# Shaping a nanobody interface against an archaeal LEA-2 domain protein

The starting design is a 121-residue nanobody that rests mainly on its CDR2 and CDR3 loops. Its target is a late embryogenesis abundant protein LEA-2 subgroup domain-containing protein from a Candidatus Bathyarchaeota archaeon.

Target sequence: MPKFDIAEIEMPDVKYISYNITLSKTLLITFNFTNPYNAALTVKGFSGRVFCYEHKVFLGNFSLTKESVILPPRKSIALTLILNYTDVGKRHLKSYHHEEEYVYVDLGFKIDIQGVTLQGNYTNFGPVPSVVDG

Starting nanobody: QVQLVESGGGLVQAGGSLRLSCAASGFTSRILSVHWYRQAPGKEREWVAAILLDRDKIHYADSVKGRFTISRDNAKNTVYLQMNSLKPEDTAVYYCNVSARGRGFLSYDYWGQGTQVTVSS

Residues are numbered sequentially along each chain, without an antibody numbering scheme. Every structure and effect here is a computational prediction, unconfirmed by experiment.

The binder's CDR2 meets a target loop running from Y53 to K56, where binder R55 and K57 form salt bridges with E54. In CDR3, F105 and S107 make backbone hydrogen bonds with target strand residues T123 and N121, while L106 lies against target M11, F109 and Y122. Each round modifies the best design so far, called the parent, and is judged against it.

## Around target K56 and D13

Round 1 combines S99D and R103Y. For this variant, predicted affinity declines. In the parent, S99 hydrogen-bonds to target K56, and R103 engages the backbone of target M11 and forms a salt bridge with D13. Tyrosine cannot keep that charge pair, which may contribute, but the variant has no reliable placement to inspect. The parent is retained.

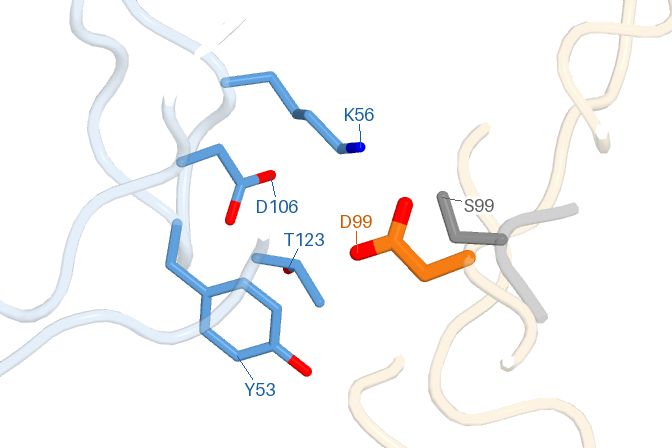
S99D is overlaid on the parent's pose near target Y53, K56 and T123, with the old side chain gray, the new one orange and target residues blue. Each close-up shows one of several predicted models, with close polar atoms joined by dashes; a bond that most other predictions lack is treated as absent in the text.

Round 2 makes H35Y and R103I. Following these substitutions, the modelled complex shows severely impaired binding, and both are dropped. A larger ring replaces the CDR1 histidine beside target K56, and isoleucine removes the charge that paired with target D13. Either could matter, and the new contacts are uncertain.

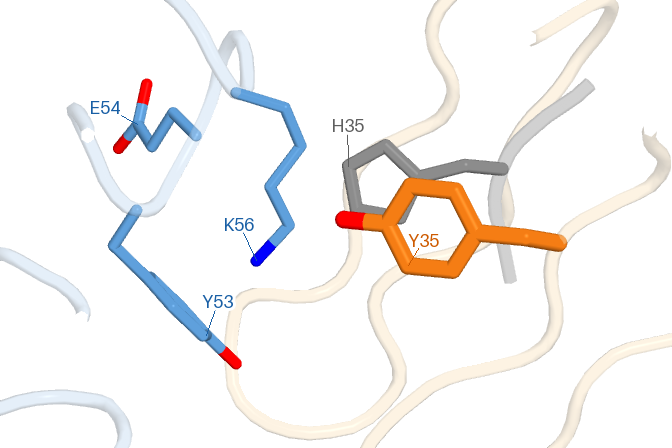
H35Y is shown beside target Y53, E54 and K56.

Round 3 pairs H35L with L52P. For predicted binding, the pair is very harmful. The original side chains touch target K56 and E54, respectively, and proline may also distort the CDR2 backbone. No dependable complex emerges, so the starting design remains the parent.

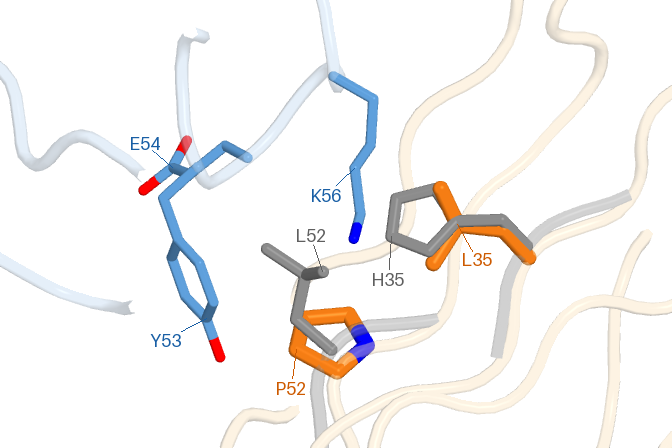
H35L and L52P are superimposed on the parent's pose near target Y53, E54 and K56.

Round 4 introduces R103P and G104N. Predicted affinity improves, and the variant becomes the parent. P103 makes no lasting contact, but N104 takes over the hydrogen bond to the backbone of target M11 and the packing against D13, where glycine had no steady role. Binder F105 loses contact with target K15. The D13 salt bridge thus appears dispensable, perhaps because a neighbor now holds the same stretch.

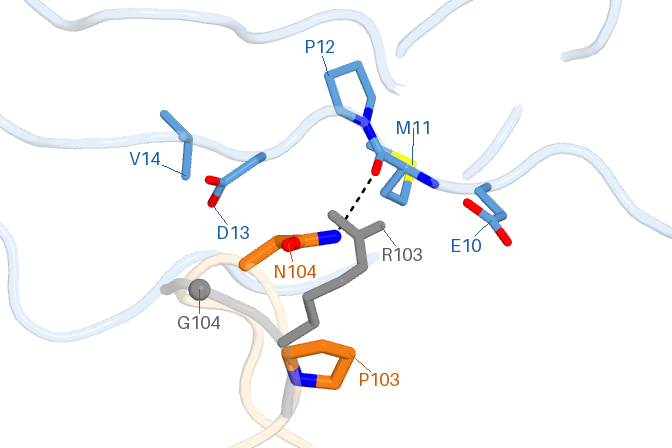
R103P and G104N appear along target residues E10 to V14.

## CDR3 and the hydrophobic patch

Round 5 brings S33G, R55N, N104I and F105S. Following these changes, computed binding is greatly impaired, and none is kept. In the parent, S33 grazes target K56, R55 contacts target Y53, Y104 and N124, and F105 covers target V14. Isoleucine also lacks the polar side chain of binder N104. Several contacts are at risk together, and without a credible pose the cause cannot be narrowed down.

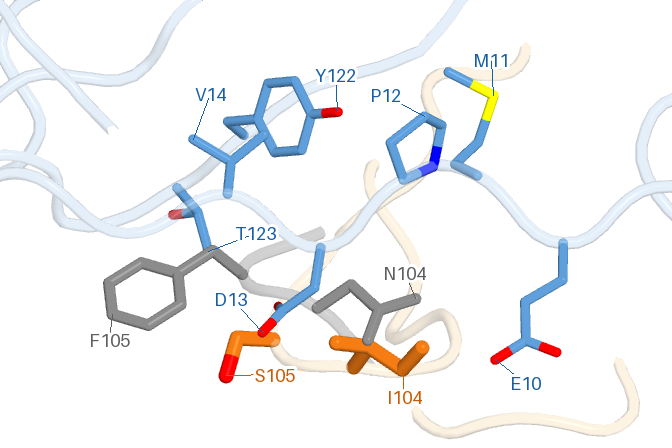
N104I and F105S are shown with target M11, D13, V14, Y122 and T123.

Round 6 makes F105I and L106F. The pair is predicted to be very harmful to binding, so the parent stays. Both positions remain hydrophobic, but the ring against target V14 is removed, and a ring replaces the leucine against target M11, F109 and Y122. The variant cannot be placed with confidence, which suggests that hydrophobicity alone is insufficient.

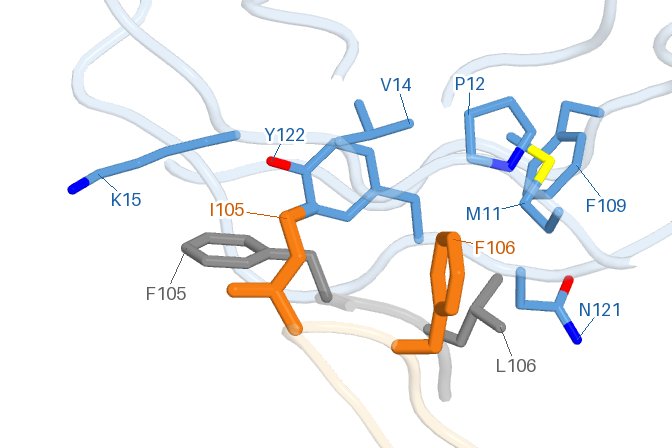
F105I and L106F are shown among target M11, V14, F109 and Y122.

Round 7 combines H59R, P103R, F105I and L106F. For this variant, modelled affinity improves, and all four are carried forward. The binder shifts on the target. R59 forms a salt bridge with target E54, where histidine offered a hydrogen bond, and R103 pairs its backbone with that of target M11. I105 makes a backbone hydrogen bond with target I9 and nestles against I9, M11 and F109, while F106 meets target F109 and G120.

Elsewhere, binder N104 releases target M11 and D13, and binder H35 leaves target H55. In CDR1, L32 and S33 gain contact with target Y53, and L32 also reaches T123. Since F105I and L106F fare badly by themselves, one or both arginines appear to make this arrangement accessible.

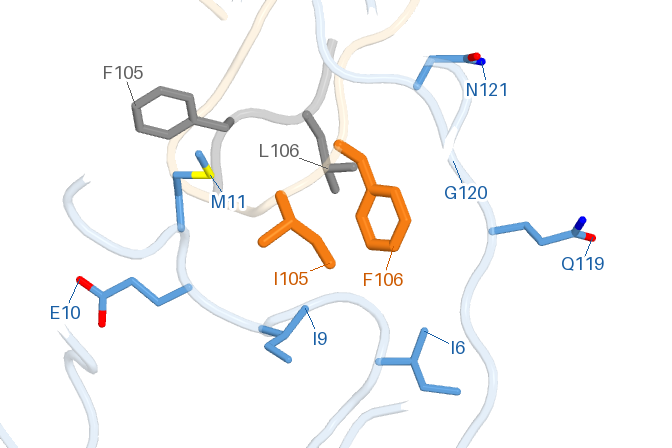
F105I and L106F are shown near target I9, M11 and G120, with the old binder overlaid on the new pose.

## Around target Y53, E54 and T123

Round 8 makes S99I alone. Following this substitution, the complex shows sharply impaired binding in the prediction, and serine is retained. The parent's S99 only brushes target K56 and T123. Such light contacts do not explain so large a loss, and the variant yields no trustworthy structure.

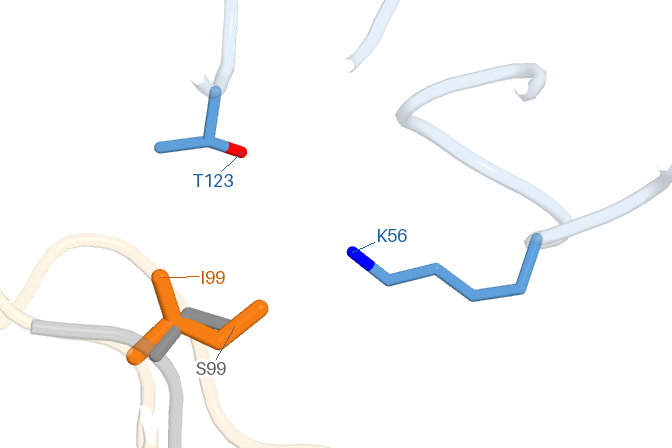
S99I is shown with target K56 and T123.

Round 9 makes L32M in CDR1. For predicted binding, it is beneficial, and it enters the parent. Methionine preserves the backbone hydrogen bond to target Y53 and the packing against T123, and adds contact with N124. Its longer, flexible side chain probably follows the strand surface better than branched leucine does.

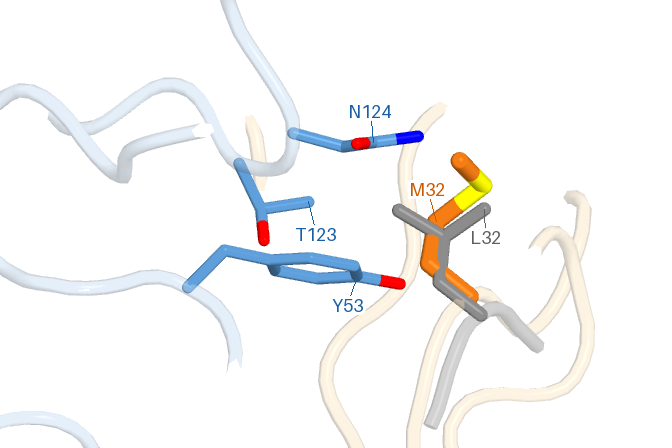
L32M is shown beside target Y53, T123 and N124.

Round 10 introduces R55F in CDR2. Computed affinity declines steeply, so arginine stays. R55 lies against target Y104 and hydrogen-bonds to target N124. Phenylalanine offers a packing surface but cannot donate that bond, a plausible cause that the variant's uncertain placement leaves unconfirmed.

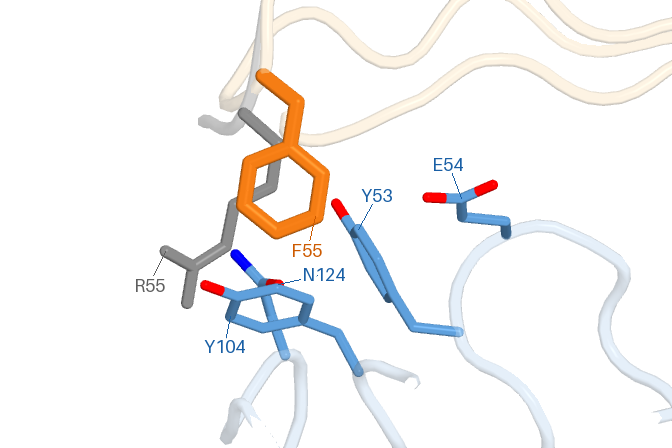
R55F is shown among target Y53, E54, Y104 and N124.

Round 11 applies R59H and N104G. Following these reversions, the modelled complex shows impaired binding, and the parent stands. H59 hydrogen-bonds to target E54 in place of arginine's salt bridge, and glycine gives up the hydrogen bond and packing that N104 now makes with target E8. Other losses include the salt bridge from binder R103 to target E10. New contacts, including a salt bridge from binder R55 to target E54, apparently do not compensate, though the two substitutions' effects cannot be separated.

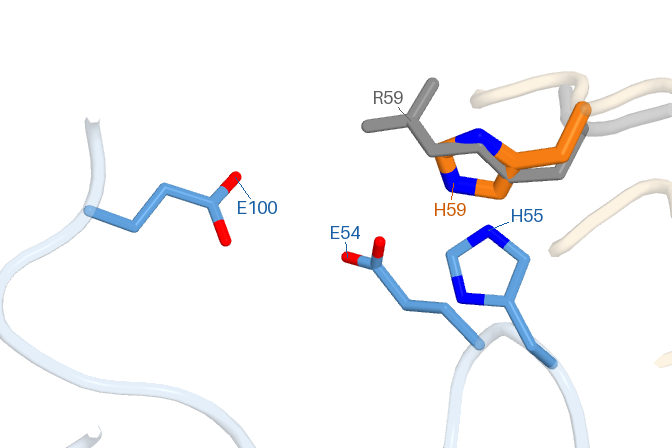
R59H is shown with target E54, H55 and E100.

## CDR3 along the target strands

Round 12 pairs F106I with S107Y. For binding, the combination is expected to be very harmful, and it is discarded. The parent's F106 spans target F109, L118 and G120, while S107 lies close along target N121 to T123. Isoleucine may cover too little and tyrosine may crowd the strand, although no reliable pose shows either effect.

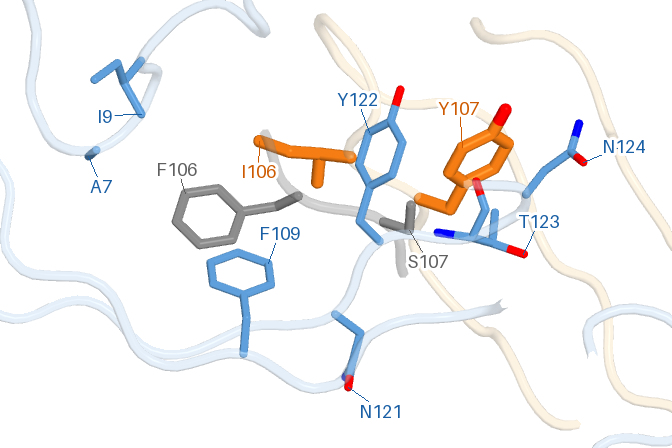
F106I and S107Y are overlaid on the parent's pose near target F109, N121, Y122 and T123.

Round 13 makes S107A. Predicted affinity falls sharply, and serine is kept. S107 pairs backbone to backbone with target N121 and also hydrogen-bonds to the backbone of T123. Alanine removes only the hydroxyl, yet the binder's position becomes uncertain. Together with round 12, this suggests a need for a small side chain that can hydrogen-bond at short reach.

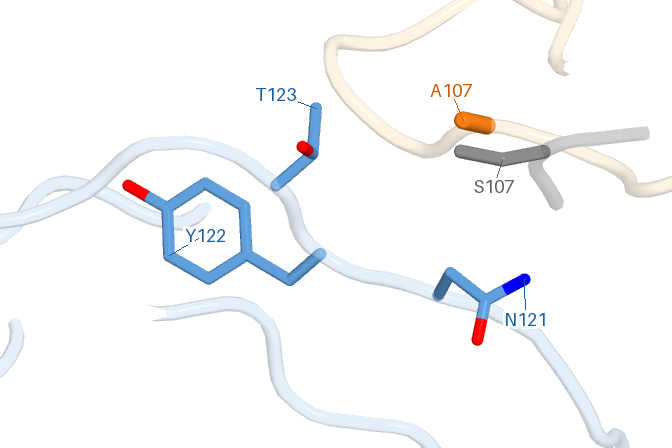
S107A is shown against target N121, Y122 and T123.

Round 14 combines S99I and D109S. Following these substitutions, the complex shows improved predicted binding and becomes the parent. I99 rests on target T123, as serine did, and binder position 109 has no persistent contact before or after. Binder R101 gains packing against target T123, and binder D62 against target Y96, while binder H35 loses a hydrogen bond to the backbone of target E54. The contrast with round 8 implies that isoleucine depends on its surroundings. D109S, the M32 acquired in between, or both may accommodate it.

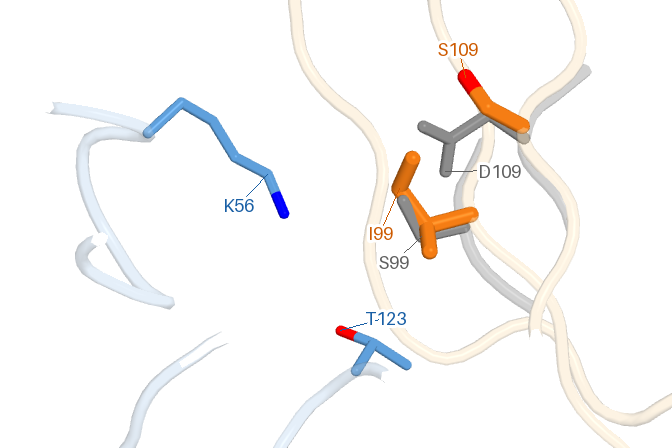
S99I and D109S are shown with target K56 and T123.

Round 15 makes R59K and F106I. For computed binding, the pair is very harmful, leaving no well-defined complex, and the parent is retained. Lysine keeps the charge but may not reproduce arginine's fit against target E54 and H55. Isoleucine removes the ring that covers target F109, L118 and G120. Both variants containing F106I fare badly, but neither isolates it.

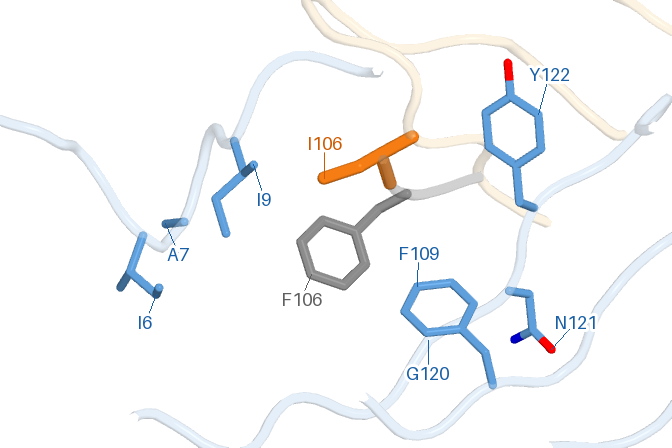
F106I is superimposed on the parent's pose near target I9, F109 and G120.

## The whole interface

The best design comes from round 14 and carries L32M, H59R, S99I, G104N, F105I, L106F and D109S. It is predicted to bind far better than the starting nanobody, with a confidently modelled interface.

Final nanobody: QVQLVESGGGLVQAGGSLRLSCAASGFTSRIMSVHWYRQAPGKEREWVAAILLDRDKIRYADSVKGRFTISRDNAKNTVYLQMNSLKPEDTAVYYCNVIARGRNIFSYSYWGQGTQVTVSS

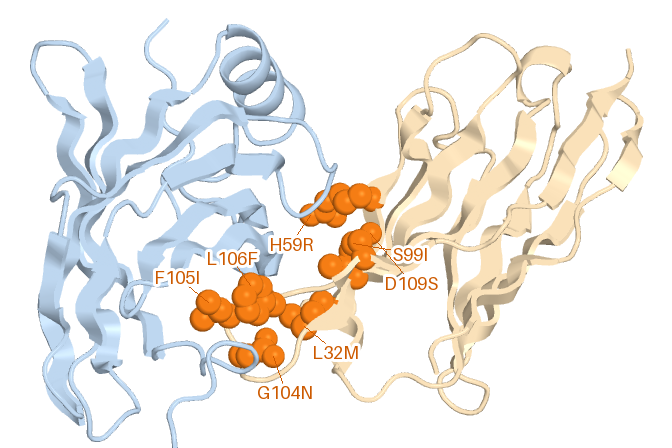
The final complex shows the target in pale blue and the binder in pale orange, with side chains that differ from the start as orange spheres.

The predictions favor a CDR3 that pairs its backbone with two target segments, through binder positions 103 and 105 to M11 and I9, and through 107 to N121. They favor isoleucine at 105 and phenylalanine at 106 over the hydrophobic patch around target F109, an arrangement that appears when R59 and R103 are introduced with them. Serine at 107 supplies a short hydrogen bond to the strand, and asparagine at 104 offers a polar partner for target E8.

Around the target's Y53 to K56 loop and the nearby strand, the favored binder has arginine at 59 facing E54, arginine at 55 reaching N124, and methionine at 32 across T123 and N124. Isoleucine at 99 is favored only in the design that also carries S109 and M32.

The clearest changes to avoid are removing the hydroxyl at binder position 107 and placing phenylalanine at 55. Replacing binder H35, or introducing proline at 52 or isoleucine at 106, also looks unfavorable, although that evidence comes only from combined substitutions.